A tyrosine near the start of the target chain sits against both helices of a 63-residue minibinder. The target is a DUF4269 domain-containing protein from Bacillaceae. All structures and outcomes here are computed predictions, and real binding may differ.

Target sequence: MLSGYNLFKRMETGNEIQQTAYKAVNELGIFNELSMYNPVLCGTLPIGIDVEGSDLDVIMEVQELNDFKDRLQSLYSSKESFKIKTTTIRNKEVIKANFIFNNFEFELFGQDQPVHKQHAYLHMVIELELLQQDSKLRENVVKLKQQGYKTEPAFCEILGITGDPYAGLIQFGVEKGIITDVL

Starting binder: QREERRRFRYKRLRELIEEFAEMLREYREKRARGEPIDGQLENGMEKVLAEIMDVIEALRKEQ

Each design mutates the parent sequence, meaning the best binder so far, and is compared with it.

## Design 1: Asn43Ser

Binder Asn43, in helix 2, hydrogen-bonds to the target's Ser35 backbone and rests against Asn38. Does Asn43Ser leave predicted binding increased, decreased or unchanged?

Result: Decreased. Serine bonds to target Asn38 instead, and may be too short to reach the Ser35 backbone.

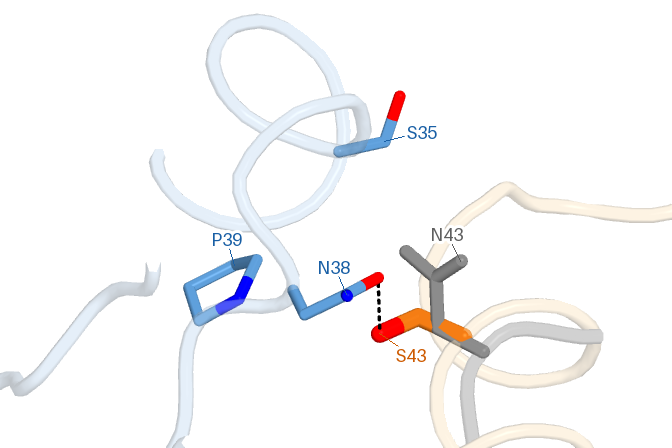
Asn43Ser, with the old side chain gray, the new one orange, and target Ser35, Asn38 and Pro39 blue. Only one of the repeated predictions is pictured each time, with dashes for its possible hydrogen bonds; a bond that most other predictions lack is treated as absent in the text.

## Design 2: Asp54Ser

Further along helix 2, Asp54 hydrogen-bonds to target His116 and forms a salt bridge with Lys117. Does Asp54Ser enhance predicted binding?

Result: No, it reduces it sharply. No reliable bound arrangement emerges, plausibly because neutral serine cannot replace the charge pair.

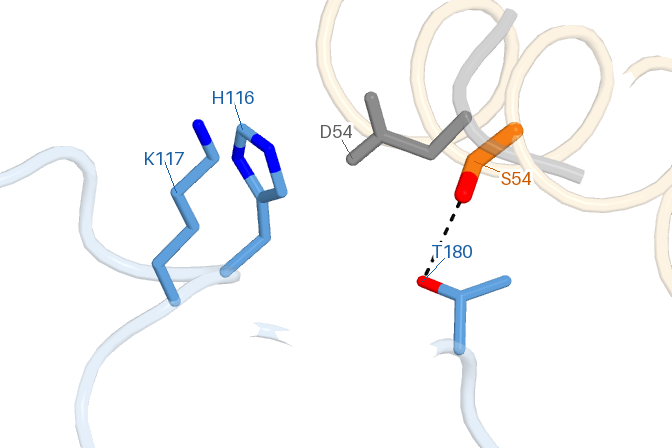
Asp54Ser beside target His116, Lys117 and Thr180.

## Design 3: Glu19Asp/Glu62Met

Binder Glu19, in helix 1, touches target Leu2 and hydrogen-bonds to Ser3 and Asn6. Binder Glu62 has no lasting target contact. Does Glu19Asp/Glu62Met weaken or strengthen the modelled grip?

Result: Neither, so the parent sequence stays. Aspartate loses Leu2 but keeps the hydrogen bonds, which may be what matters. Met62 finds no steady partner.

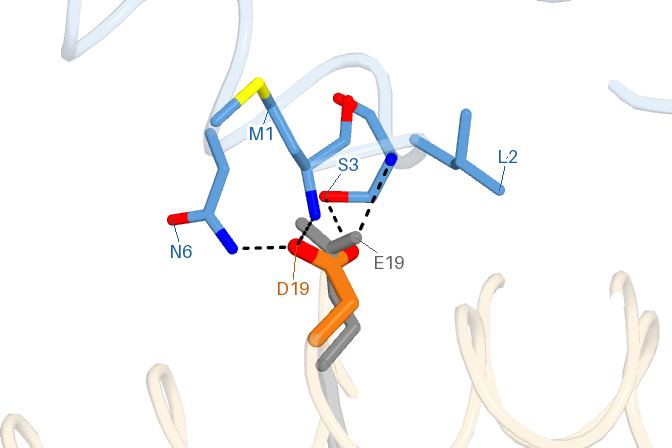
Glu19Asp with target Leu2, Ser3 and Asn6.

## Design 4: Arg9Met/Glu51Phe

In helix 1, Arg9 lies against target Gly177. In helix 2, Glu51 touches target His116 and hydrogen-bonds to Tyr121. Does Arg9Met/Glu51Phe impair predicted binding?

Result: Yes, severely, and the binder's placement becomes uncertain. Bulky phenylalanine cannot make glutamate's hydrogen bond, although this pair alone cannot show which mutation is responsible.

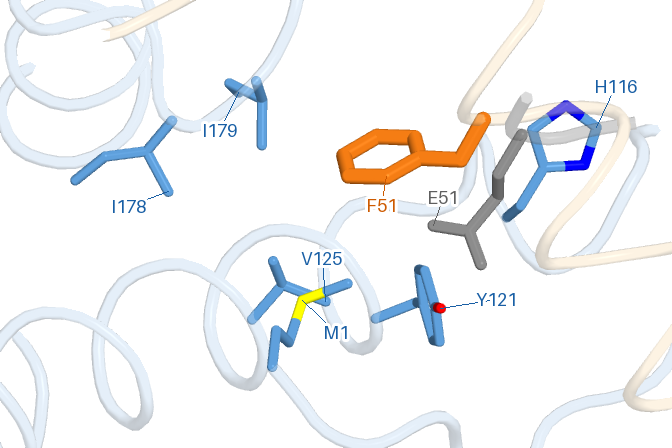
Glu51Phe among target His116, Tyr121, Val125 and Ile178.

## Design 5: Glu51Gln

Glu51Gln removes the binder's charge beside target His116 and Tyr121 while preserving the shape. Is expected binding increased, decreased or unchanged?

Result: Decreased. Glutamine keeps the same local contacts, so they don't explain the drop. The charge itself may matter, as may contacts lost by binder Arg5 and Glu19.

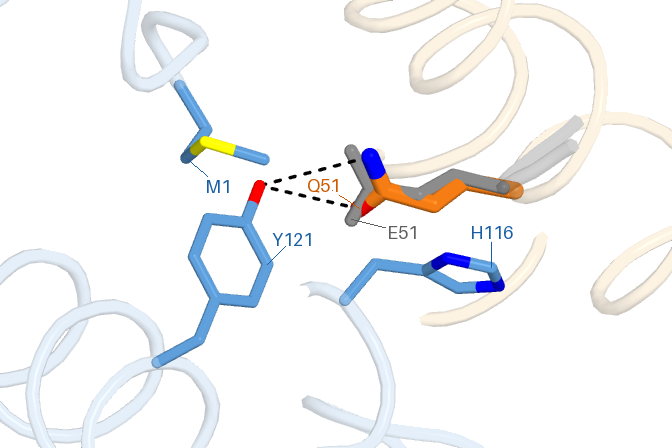
Glu51Gln near target Met1, His116 and Tyr121.

## Design 6: Met23Glu

Binder Met23, in helix 1, leans on target Tyr5. Does Met23Glu enhance modelled binding?

Result: Yes, and this becomes the parent sequence. Glutamate still touches Tyr5 and adds a hydrogen bond to target Ser3, suggesting that this spot suits a long side chain with a polar tip.

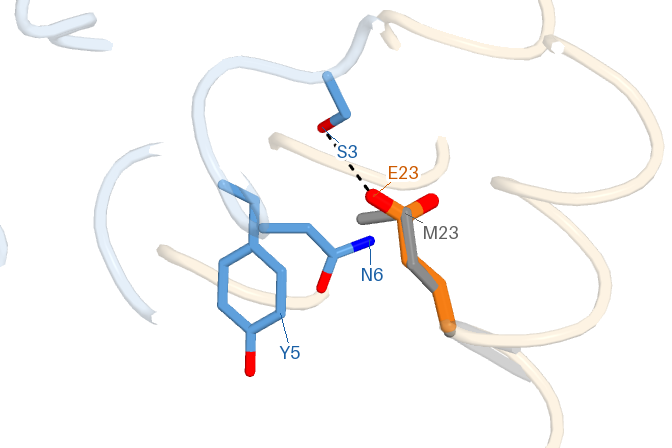
Met23Glu with target Ser3, Tyr5 and Asn6.

## Design 7: Arg12Phe/Lys47Leu

Arg12 in helix 1 only grazes the target. Lys47 in helix 2 touches target Val40, Val115 and His116 and hydrogen-bonds to Tyr121. Does Arg12Phe/Lys47Leu weaken or strengthen the predicted grip?

Result: Weakens it. Phenylalanine reaches target Met1, while leucine keeps His116 and Tyr121 but loses the valines and the hydrogen bond. Binder Glu4 also loses its salt bridge to target Lys176. Either mutation could be responsible.

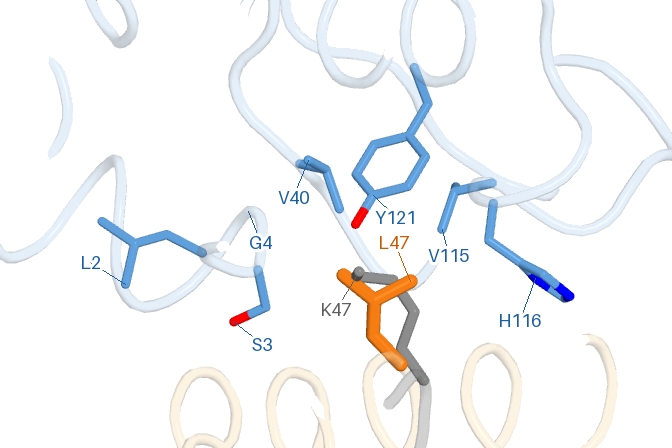
Lys47Leu among target Val40, Val115, His116 and Tyr121.

## Design 8: Phe8Leu/Glu26Gln

In helix 1, Phe8 nestles against target Glu129, Gln133 and Lys176 through Ile178. Binder Glu26 hydrogen-bonds to target Tyr5 and pairs with Lys9. Does Phe8Leu/Glu26Gln impair computed binding?

Result: Yes, heavily, leaving no dependable complex. Losing the broad ring, the salt bridge or both could explain it.

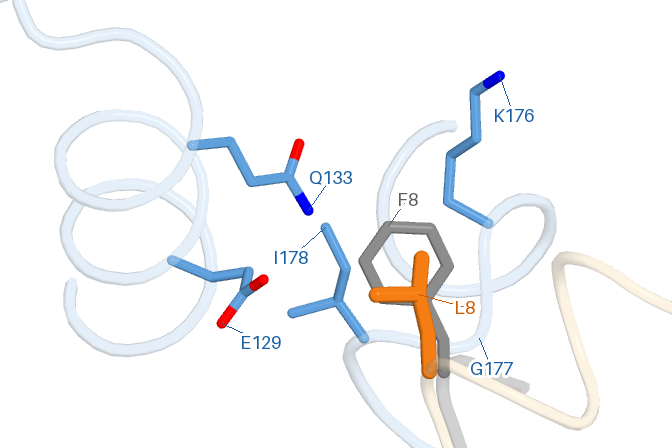
Phe8Leu beside target Glu129, Gln133, Gly177 and Ile178.

## Design 9: Arg5Asn

Early in helix 1, Arg5 lies along target Lys176 and Gly177. With Arg5Asn, is predicted binding increased, decreased or unchanged?

Result: Greatly decreased. The binder cannot be placed with confidence, perhaps because asparagine lacks the reach to cover this end of the site.

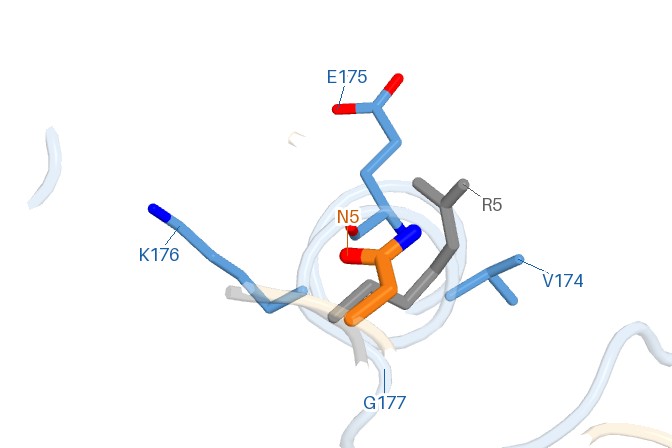
Arg5Asn near target Glu175, Lys176 and Gly177.

## Design 10: Lys47Ile

Binder Lys47 holds a charge among target Val40, Val115, His116 and Tyr121. Does Lys47Ile enhance expected binding?

Result: Yes, and it joins the parent sequence. Isoleucine contacts Val115 and Tyr121, and binder Ala50 now meets target His116. A compact hydrophobic group seems to suit this patch. Leucine's earlier result may reflect its different branching or the accompanying Arg12Phe.

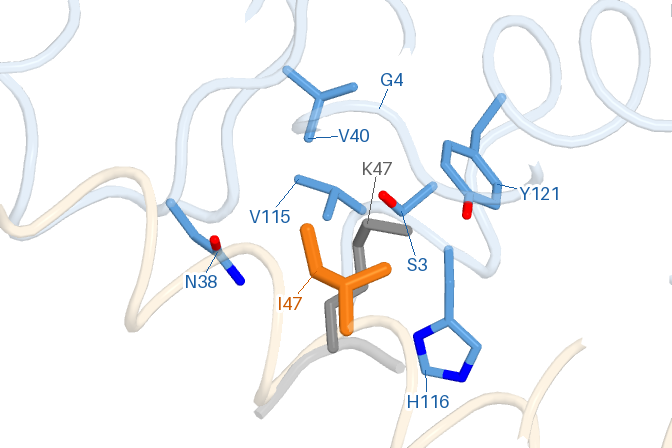
Lys47Ile with target Val40, Val115, His116 and Tyr121.

## Design 11: Gly39Pro/Gly44Ser

Near the start of helix 2, Gly39 has no steady target contact and Gly44 just brushes target Tyr5. Does Gly39Pro/Gly44Ser weaken or strengthen the modelled grip?

Result: Strengthens it, and both mutations carry forward. Serine hydrogen-bonds to target Ser3 and presses against Tyr5. Proline skims target Phe31, Asn32 and Ser35 and may stiffen the helix start. Their contributions cannot be separated.

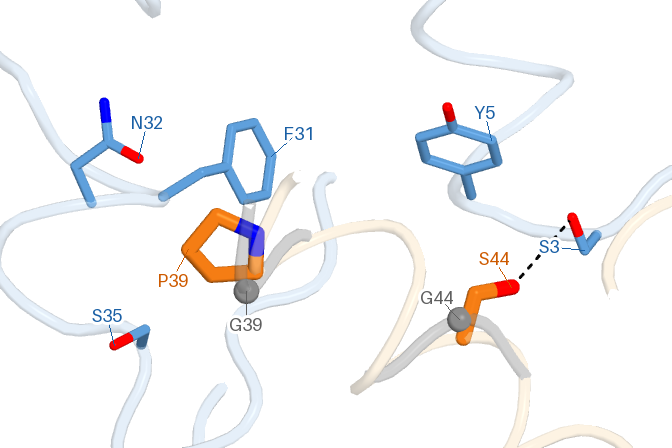
Gly39Pro/Gly44Ser with target Ser3, Tyr5, Phe31, Asn32 and Ser35.

## Design 12: Arg12Pro/Lys30His

In helix 1, Arg12 now hydrogen-bonds to the target's Ile178 backbone, while Lys30 hardly reaches target Tyr5. Does Arg12Pro/Lys30His impair predicted binding?

Result: Yes, by a wide margin. Proline touches Ile178 without the bond, histidine has no stable partner, and binder Arg5 loses its packing. Proline probably distorts the helix, though it is not tested alone.

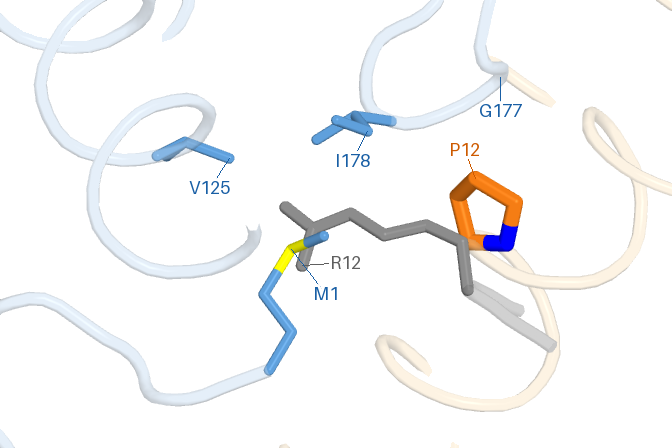
Arg12Pro near target Met1, Val125, Gly177 and Ile178.

## Design 13: Gln40Pro

Binder Gln40 rests on target Tyr5 and Phe31. Does Gln40Pro leave computed binding increased, decreased or unchanged?

Result: Essentially unchanged, and it is not kept. Proline touches both rings, and is likely tolerated because it sits near the beginning of helix 2.

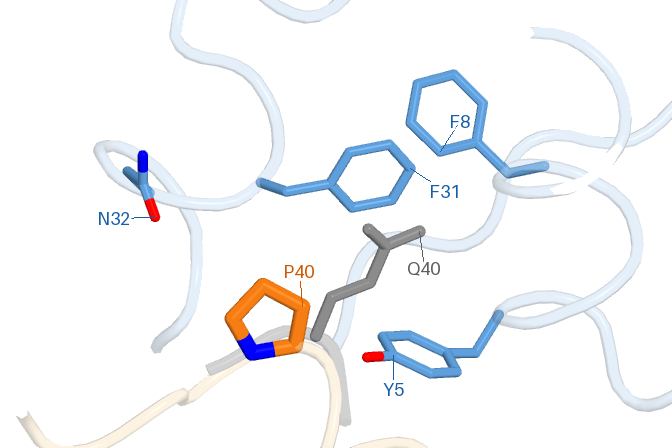
Gln40Pro beside target Tyr5, Phe8 and Phe31.

## Design 14: Arg9Met/Leu41Ile

Binder Arg9 contacts target Gly177, and Leu41 in helix 2 contacts target Tyr5. Does Arg9Met/Leu41Ile enhance predicted binding?

Result: No, it is about the same, and the parent sequence stands. Both replacements keep those contacts, which points to Glu51Phe as the likelier problem in design 4. Binder Asp54 loses its salt bridge here, so that bridge alone may not explain design 2.

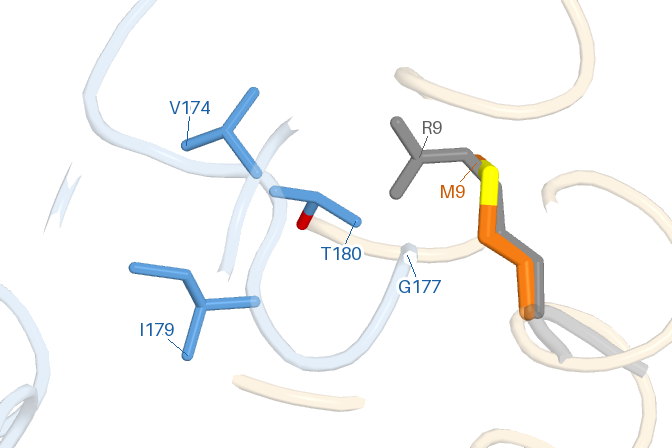
Arg9Met with target Val174, Gly177 and Thr180.

## Design 15: Glu19Asp/Gln40Glu

Binder Glu19 hydrogen-bonds to target Ser3 and Asn6, while binder Gln40 touches target Tyr5 and Phe31. Does Glu19Asp/Gln40Glu weaken or strengthen the expected grip?

Result: Weakens it. Aspartate now bonds only to the backbone of target Leu2 and Ser3, and Glu40 retains both rings. Since Glu19Asp is tolerated in design 3, charge beside the rings may be costly, but the parent sequence has also changed.

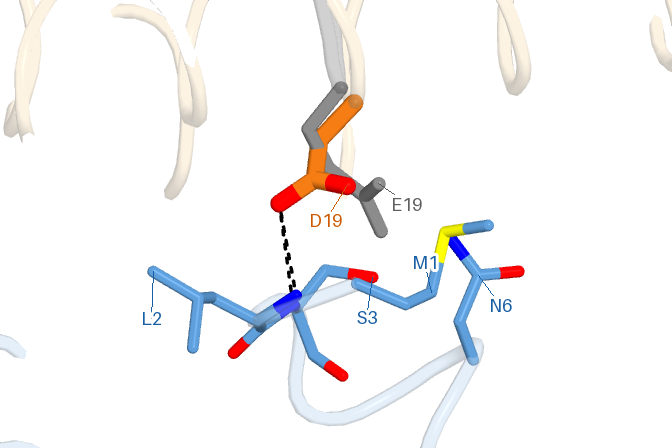
Glu19Asp against target Met1, Leu2, Ser3 and Asn6.

## Design 16: Ala50Ser

Midway along helix 2, Ala50 sits against target His116. Does Ala50Ser impair modelled binding?

Result: No, it is left roughly intact, and alanine stays. Serine only brushes His116, suggesting that this contact contributes little.

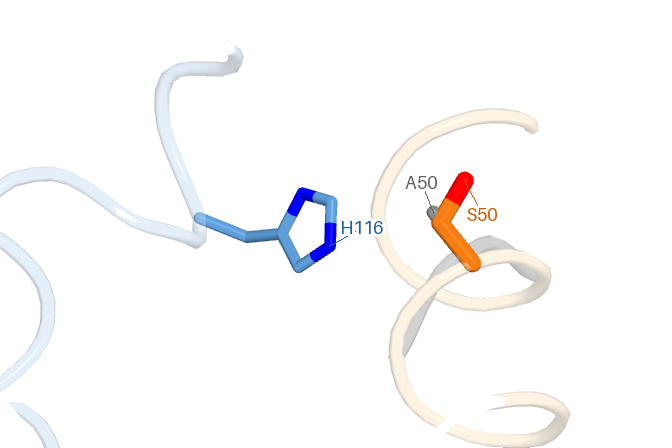
Ala50Ser next to target His116.

## What this target wants

The best design carries Met23Glu/Gly39Pro/Gly44Ser/Lys47Ile and is predicted to bind far better than the starting binder, with a confidently modelled interface.

Final binder: QREERRRFRYKRLRELIEEFAEELREYREKRARGEPIDPQLENSMEIVLAEIMDVIEALRKEQ

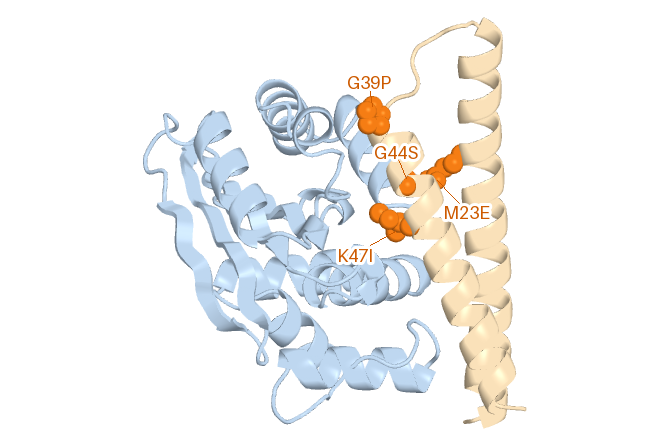
The final complex, with the target pale blue, the binder pale orange and the mutated side chains as orange spheres.

Around target Ser3, Tyr5 and Asn6, the predictions favor hydrogen-bonding side chains: binder Glu19, Glu23, Glu26 and Ser44, the last introduced together with Pro39. Nearby, they favor Asn43 and uncharged packing at binder positions 40 and 41.

Against target Val115 through Tyr121, they favor hydrophobic isoleucine at binder position 47, followed by acids at 51 and 54. The target loop around Gly177 appears to want the binder's long Arg5 and possibly its Phe8 ring, while position 9 accepts methionine.

The predictions argue against shortening binder Arg5, Asn43 or Asp54, and against neutralizing Glu51. Less directly, paired mutations warn against a bulky ring at 51, a negative charge at 40 and proline within helix 1.